The target was an oxidoreductase-family protein with an NAD-binding Rossmann fold, from Bacillota, and the sequence used may represent one domain of it. Its binding site was a largely hydrophobic surface formed by several strands and a neighbouring helix, with charged residues around the rim.

Target sequence: MERKIRWGLLGSGSIVDRWICGAKQLNDVEIVAVSSRTIESAQKMAQKHDIPLALEYEALLKRTDIDVVYIPVPHPAHKKMAIMAMEHGKSVLVEKPACVNEGELIEVLECAQNNNVFFMYKIFSDDEQDKVIIK

The starting design was a 68-residue minibinder: MTKEKVKEIADKIAEELKENMGFDIEYEDDTIRIFDKNGKKIGEVSDSDADLLILKLIILLINILKRQ

In silico complex, binder last:
Amino acid sequence: MERKIRWGLLGSGSIVDRWICGAKQLNDVEIVAVSSRTIESAQKMAQKHDIPLALEYEALLKRTDIDVVYIPVPHPAHKKMAIMAMEHGKSVLVEKPACVNEGELIEVLECAQNNNVFFMYKIFSDDEQDKVIIK
Amino acid sequence: MTKEKVKEIADKIAEELKENMGFDIEYEDDTIRIFDKNGKKIGEVSDSDADLLILKLIILLINILKRQ
């Protein structure tokens, strides 16, 4: 029996609702905690989806029982959140990064390498090729 | 999203995985399967909703990478 991969969610908008619905259909995913701009929003999301913990951002990142974090938040906080998460030993999935330029991407990928974690982001847009970066 | 778009995305992911890890991806009948460099199936996701299929694929990939 394979170990479940343990996820923390750094947001509470509708895109997170859809992410959770997909993730719950998978057998090897555990959603441990959710954080949001306010603890009230995190608590509502946690209650809605039966997530055990609603935590502030830093408290979520300090947990030792979370392997990967999902960051749906667009620029400007997106890069800083990803770097802080990776510095706490978390691998990162970033949703639809509106502000990724080449320099910012290089900085994030170096952070992932330096912390021995991976970073993935996806761009799914109607007007260009979709991209998935796995490093 | 259309099934043609799903195939385009899956093909691009397959290229990345092949180059970086030697993995292969097969897409058939609303199902995507991932095979390691030795040909062993290491993951599988299915959904008739194209957006959910790709979402599941991304999560599956991350789970596989964390186990490496």
């Amino acid at each position: 029996m394979e170990r479940k991969i343990r996820w923390g969610l750094l947001g509470s908008g509708s895109i997170v609702d859809r992410w959770i619905c997909g993730a719950k259909q998978l057998n090897d995913v555990e959603i441990v905690a959710v954080s949001s701009r306010t603890i009230e929003s995190a608590q509502k999301m946690a209650q809605k989806h039966d997530i055990p913990l609603a935590l502030e951002y830093e408290a979520l990142l300090k947990r030792t029982d979370i392997d990967v974090v999902y960051i749906p938040v667009p620029h400007p906080a997106h890069k800083k959140m990803a770097i802080m998460a990776m510095e706490h030993g978390k691998s990162v999935l970033v949703e639809k990064p509106a502000c990724v330029n080449e320099g910012e991407l290089i900085e994030v990928l170096e952070c992932a390498q330096n912390n021995n974690v991976f970073f993935m982001y996806k761009i799914f847009s109607d007007d260009e090729q979709d991209k998935v970066i796995i490093k | 999203m259309t099934k043609e778009k799903v195939k385009e995305i899956a093909d691009k992911i397959a290229e990345e995985l092949k180059e970086n890890m030697g993995f292969d991806i097969e897409y058939e009948d609303d199902t995507i399967r991932i095979f390691d460099k030795n040909g062993k199936k290491i993951g599988e996701v299915s959904d008739s909703d194209a957006d959910l299929l790709i979402l599941k694929l991304i999560i599956l990939l991350i789970n596989i990478l964390k186990r490496q």

Nothing here was measured; every structure and every effect on binding was a computed prediction.

The binder's second helix supplied most of the starting interface, laying Leu55, Ile58, Ile59 and Ile62 against a target surface that included Trp7, Trp19, Leu93 and Met120. Its first helix reached the target's Asp130 and Val132. Each mutant was built on, and compared with, the best design so far, called the baseline.

The first mutant was L65F+R67Y, at the end of the second helix. Binder Leu65 had rested on the target's Phe118, while Arg67 had touched Ile5, formed salt bridges with Glu2 and Asp28, and hydrogen-bonded to the backbone of Arg3. With L65F+R67Y, the binder was predicted to hold the target less firmly. It could not be placed reliably on the target, so there were no contacts to explain the loss. The starting design remained the baseline.

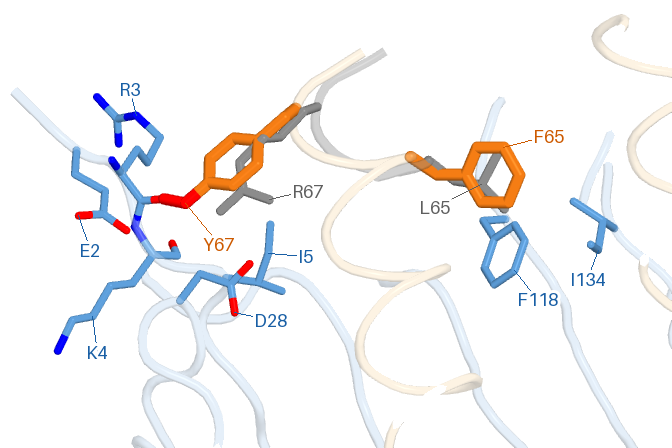
L65F+R67Y near target Glu2, Ile5, Asp28 and Phe118, with old side chains in gray, new ones in orange and target residues in blue. In every panel, a dashed line is a polar contact in that particular model; the text follows the consensus of the predictions, so the two can differ.

L55T altered a second-helix leucine that had lain against Trp19 and Gly22 on the target's helix. The L55T variant's computed binding outperformed the baseline. Thr55 kept only the Trp19 contact, and elsewhere binder Lys12 gained a hydrogen bond to the backbone of target Asp130. A smaller side chain may have let the binder settle more comfortably, although the contacts did not establish this. L55T was carried forward.

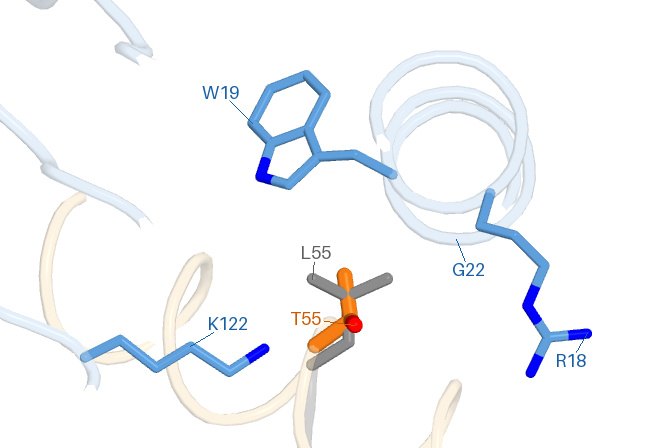
L55T beside target Arg18, Trp19, Gly22 and Lys122.

K12E+L61I+L65P involved both helices. Binder Lys12 had made that bond to the target's Asp130, Leu61 had grazed Met120, and Leu65 had touched Phe118. Here's what the changes did in the model: they lowered affinity sharply. No dependable bound arrangement emerged. Proline lacks the backbone amide hydrogen that a helix uses, and Glu12 could have been repelled by target Asp130, so either was a plausible cause. The mutant was dropped.

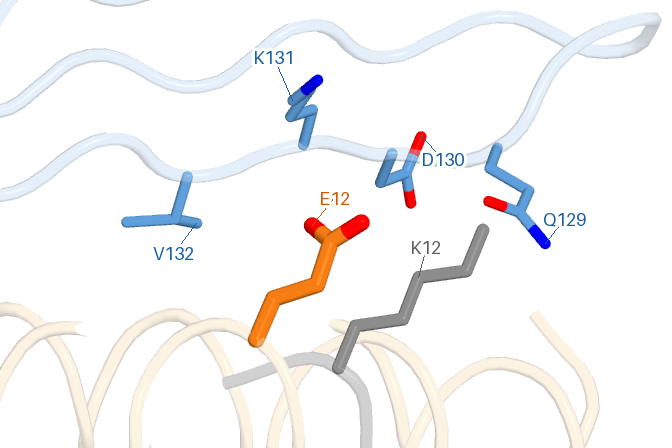
K12E beside target Gln129, Asp130, Lys131 and Val132.

K12L+I62M replaced the same lysine along with binder Ile62, which had sat among the target's Trp7, Val68, Leu93, Phe118 and Met120. I'd call K12L+I62M a predicted winner for binding the target. Leu12 traded the hydrogen bond for packing along target Asp130, Lys131 and Val132, while Met62 kept all its neighbours except Phe118. Binder Lys5 and Glu16 also gained hydrogen bonds to the target's backbone. A better-seated first helix or methionine's flexibility could have helped, but neither change was tested alone. Both entered the baseline.

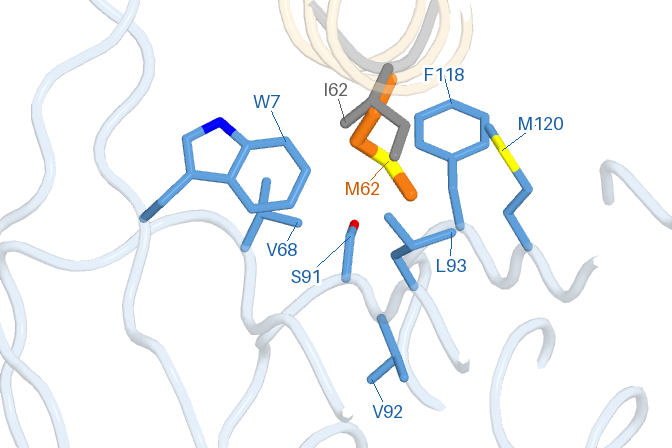
I62M among target Trp7, Val68, Leu93, Phe118 and Met120.

K5E+L61D introduced an acid on each helix. Binder Lys5 had paired with target Asp130 and hydrogen-bonded to the backbone of Ser125, while Leu61 had brushed the target's Met120 and Ile134. The binder with K5E+L61D fell far short of the baseline in predicted binding. Yet both acids found salt bridges, Glu5 with target Lys131 and Asp61 with target Lys135. These probably failed to repay the loss of the Asp130 pairing, or the cost of stripping water from an aspartate pressed against Met120. Neither change was kept.

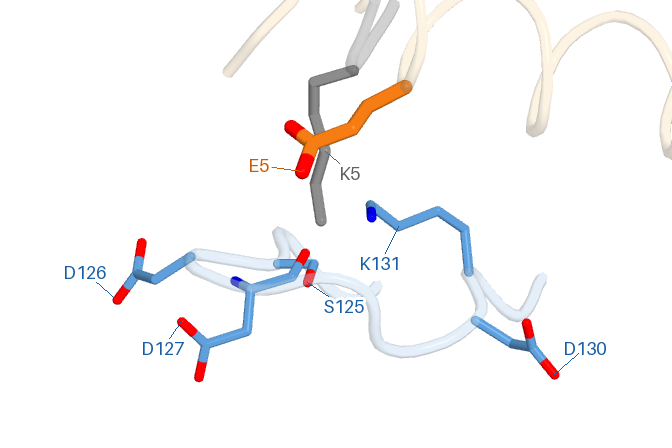
K5E near target Ser125, Asp130 and Lys131.

L52M+I58E+K66V ran along the second helix. Binder Leu52 had touched target Arg18 and Cys21; Ile58 had met Leu93, Met120, Lys122 and Phe124; and Lys66 had lain on Ile5 and Val68 while hydrogen-bonding to Ser91. Adding these changes was expected to make binding tighter. Met52 now touched target Arg18 and Gly22, Glu58 kept much of the old packing and formed a salt bridge with Lys122 despite the nearby Glu95, and Val66 stayed on Ile5 and Val68. Valine may have suited that nonpolar patch better than lysine, but the contributions could not be separated. All three were carried forward.

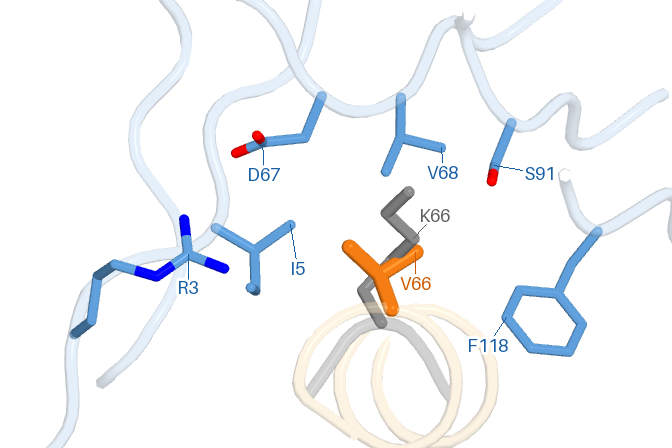
K66V beside target Ile5, Asp67, Val68 and Ser91.

E16D+L61A shortened two side chains. Binder Glu16, on the first helix, had touched target Ile134 and paired with Lys135, while Leu61 had rested on Met120. With E16D+L61A, the modelled binder held the target about as firmly. Asp16 kept the Ile134 contact without the salt bridge, and Ala61 scarcely reached Met120, which suggested that neither lost interaction mattered much. The baseline stood.

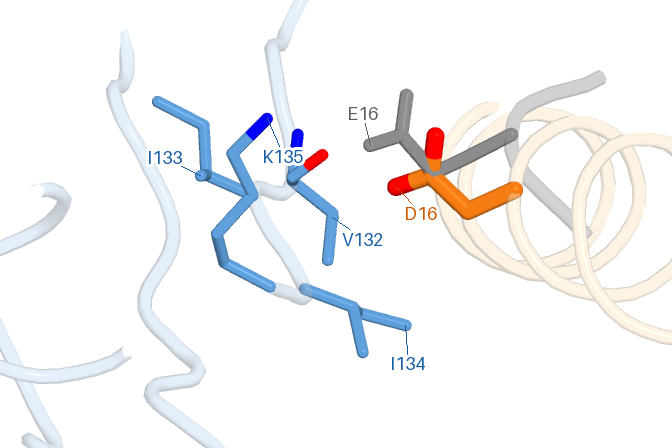
E16D alongside target Val132, Ile133, Ile134 and Lys135.

I59A+R67H changed the middle and end of the second helix. Binder Ile59 had nestled among target Trp7, Trp19, Ala23 and Leu26, and Arg67 had bridged Glu2 and Asp28. This variant's predicted binding underperformed the baseline by a wide margin. Ala59 only skimmed the hydrophobic pocket, while His67 kept the bond to the target's Arg3 backbone but lost both salt bridges. An underfilled pocket was a likely cause, though the histidine may have shared the blame. The mutant was discarded.

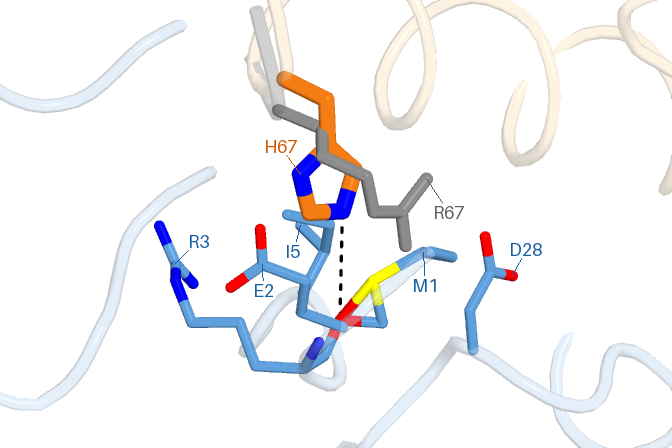
R67H near target Met1, Glu2, Arg3, Ile5 and Asp28.

K56L+I59L changed that same pocket-filling isoleucine together with binder Lys56, which had lain across target Gly22, Gln25 and Leu26 and hydrogen-bonded to Gln25. Here's what K56L+I59L did to this binder: it lowered computed affinity. Both leucines kept the old packing partners, but the Gln25 bond disappeared, as did the salt bridge from binder Asp49 to target Arg18. Those polar losses, or leucine's different shape in the pocket, could have accounted for the result. The baseline was unchanged.

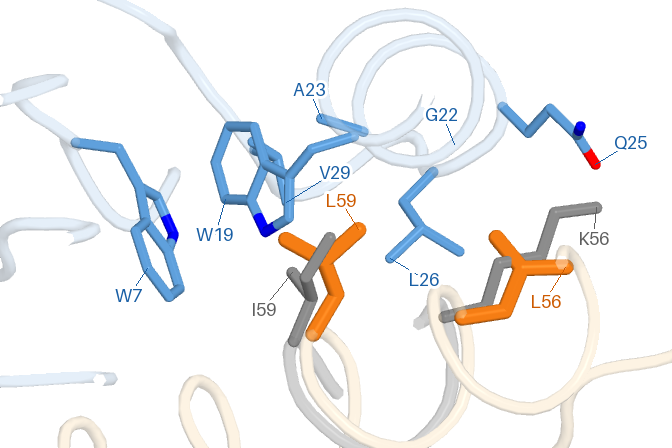
K56L+I59L against target Trp7, Trp19, Gly22, Ala23, Gln25 and Leu26.

K5A+N63F replaced two polar binder residues. Lys5 had paired with target Asp130, and Asn63 had touched Ile5 and hydrogen-bonded to Trp7 and Asp28. On the prediction, I'd call K5A+N63F a loser for binding the target. Ala5 made no consistent contact, and Phe63 lay against target Ile5 and Asp28 with no hydrogen bonds. Nonpolar bulk apparently did not make up for the polar interactions lost at one or both sites, and the pair was set aside.

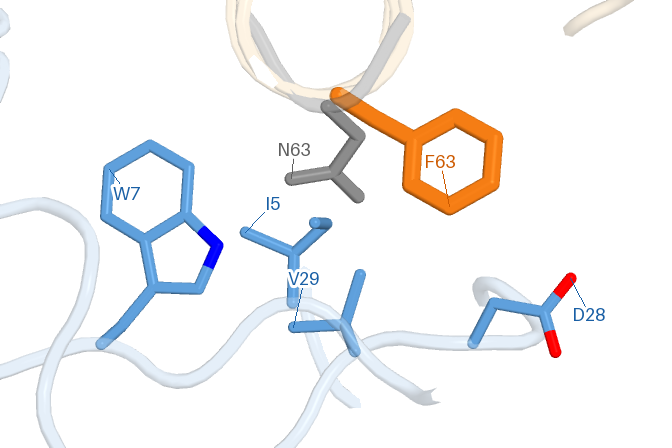
N63F beside target Ile5, Trp7, Asp28 and Val29.

L12I+M62W revisited two earlier positions. Binder Leu12 had by now been only lightly touching target Asp130, Lys131 and Val132, whereas Met62 had contacted Trp7, Val68, Leu93, Phe118 and Met120. The binder with L12I+M62W was predicted to underperform the baseline badly. Ile12 just grazed Asp130. Trp62 left Val68 and spread onto target Ser91, Val92 and Phe119, while binder Glu58 came away from Leu93 and Met120. The large ring may have wedged the helix off the strands, a reminder that more neighbours need not mean a better fit. Neither change was retained.

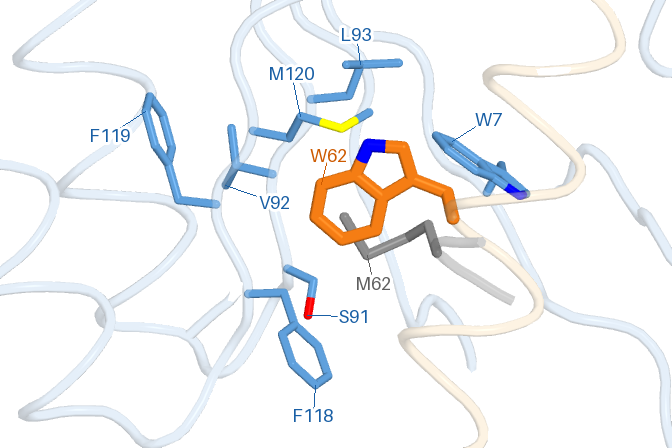
M62W among target Trp7, Ser91, Leu93, Phe118, Phe119 and Met120.

E58R reversed the charge of a binder glutamate that had lain on target Leu93 and Met120, paired with Lys122 and close to Glu95. Adding E58R was expected to leave binding essentially no different. Arg58 kept the packing, formed its salt bridge with target Glu95 instead, and hydrogen-bonded to the backbone of Val94. With both charges on offer, the target seemed able to accommodate either sign. Glu58 stayed in the baseline.

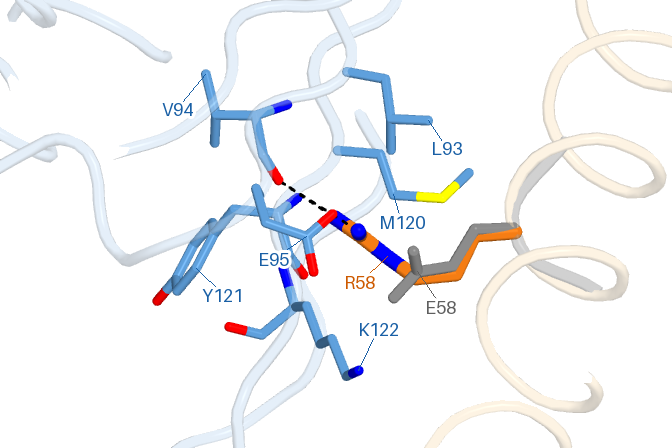
E58R near target Leu93, Val94, Glu95, Met120 and Lys122.

D51E+M62T changed binder Asp51, which had only brushed target Arg18, and Met62, with its broad contact on Trp7 and the surrounding strands. With D51E+M62T, the binder was computed to hold the target about as firmly. Glu51 remained marginal, Thr62 touched only Trp7, and binder Asp49 lost its salt bridge. The contacts did not explain why so little was lost, but position 62 appeared to tolerate shrinking better than enlargement. The baseline was retained.

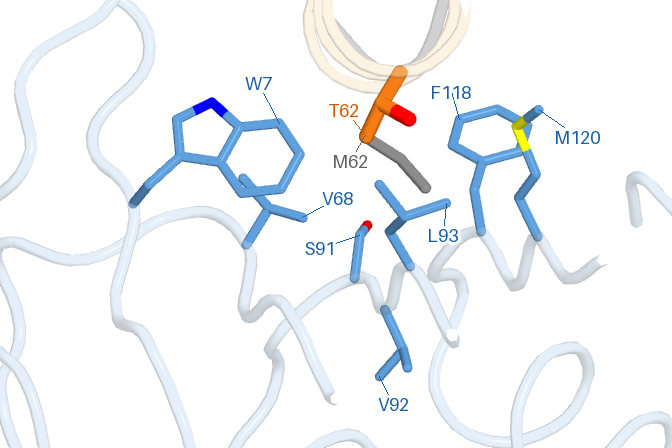
M62T among target Trp7, Val68, Leu93, Phe118 and Met120.

D49H+R67H placed histidines at opposite ends of the interface. Asp49, in a binder loop, had paired with target Arg18, and Arg67 with target Glu2 and Asp28. The D49H+R67H variant's modelled binding underperformed the baseline. His49 found no lasting partner, and His67 touched target Met1 and Ile5 and kept the Arg3 backbone bond without the salt bridges. Binder Asp51 took over the Arg18 pairing, apparently without offsetting the combined losses. The mutant was dropped.

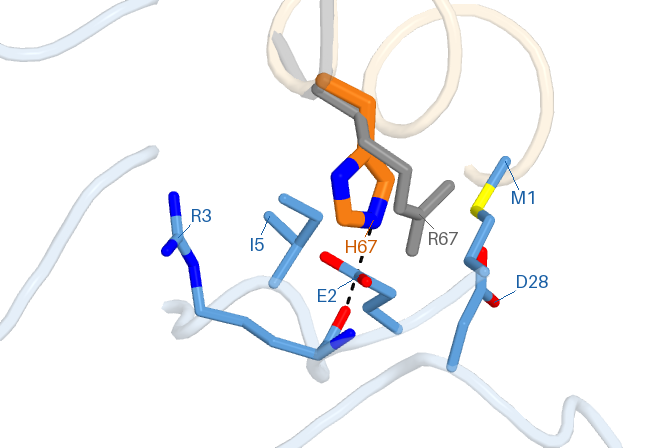
R67H beside target Met1, Glu2, Arg3, Ile5 and Asp28.

L61N+R67Y replaced that same salt-bridging arginine and binder Leu61, which had rested on target Met120. Here's what L61N+R67Y did: it left predicted affinity about unchanged. Asn61 grazed target Met120 and Ile134. Tyr67 lay against the target's Met1, Arg3 and Ile5, with a backbone hydrogen bond to Arg3, and binder Ile64 also reached Met1. This packing may have compensated for the salt bridges. It also cast suspicion on L65F in the first mutant, although the background differed. The baseline stayed as it was.

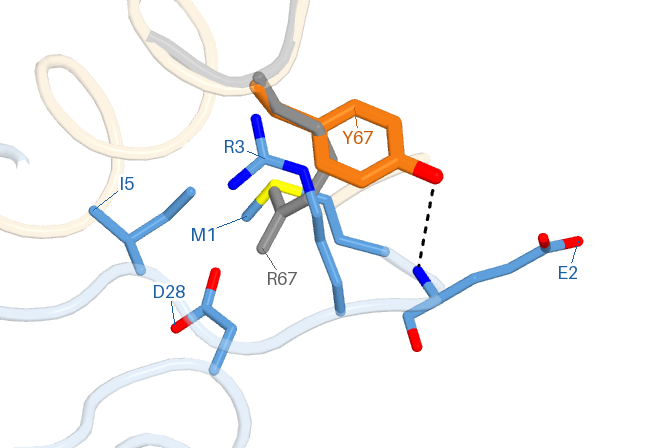
R67Y near target Met1, Glu2, Arg3, Ile5 and Asp28.

M21F+L61V changed binder Met21, a first-helix residue with no stable target contact, and Leu61, the neighbour of target Met120. I'd call M21F+L61V a winner for predicted binding. Phe21 reached the target's Phe118, Ile134 and Lys135, and Val61 touched both Met120 and Ile134. Binder Leu12, Ile13 and Glu16 also gained packing along the target's terminal strand. The aromatic ring plausibly extended the hydrophobic interface, though its effect could not be separated from the valine's. Both changes were kept.

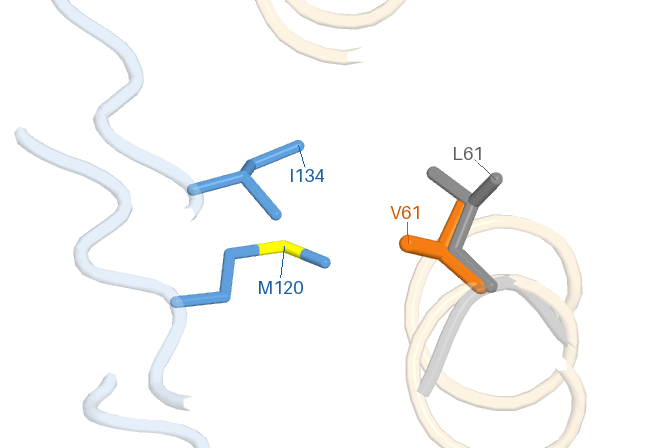
L61V beside target Met120 and Ile134.

That mutant was the best design overall, with far better predicted binding than the start. It carried K12L+M21F+L52M+L55T+I58E+L61V+I62M+K66V.

Final sequence: MTKEKVKEIADLIAEELKENFGFDIEYEDDTIRIFDKNGKKIGEVSDSDADMLITKLEILVMNILVRQ

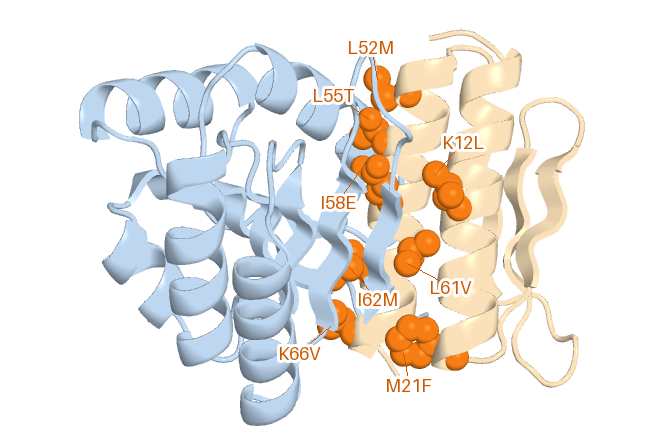
The whole final complex, with the target in pale blue, the binder in pale orange and side chains that differ from the start as orange spheres.

The predictions favored a second helix with well-sized, mostly nonpolar side chains at its centre. In the best design, binder Ile59 filled the pocket by target Trp7 and Trp19, Met62 lay on the strands, Leu65 covered Phe118, and Val66 met Ile5 and Val68. The small threonine at binder position 55 was the only improvement shown in isolation. Position 58 accepted glutamate or arginine, and position 61 tolerated several uncharged residues. On the first helix, the favored designs brought Leu12, Ile13 and Phe21 against the target strand bearing Val132 and Ile134.

Around that centre, the predictions favored keeping polar partners: binder Lys5 with target Asp130, Lys56 with Gln25, and Asn63 with Trp7 and Asp28. The salt bridges of binder Asp49 and Arg67 were retained too, though each could be lost in some settings without a clear penalty. The warnings all came from combined changes, and they argued against alanine at binder position 59, tryptophan at 62, proline or phenylalanine at 65, histidine at 67, and acids at 5, 12 or 61.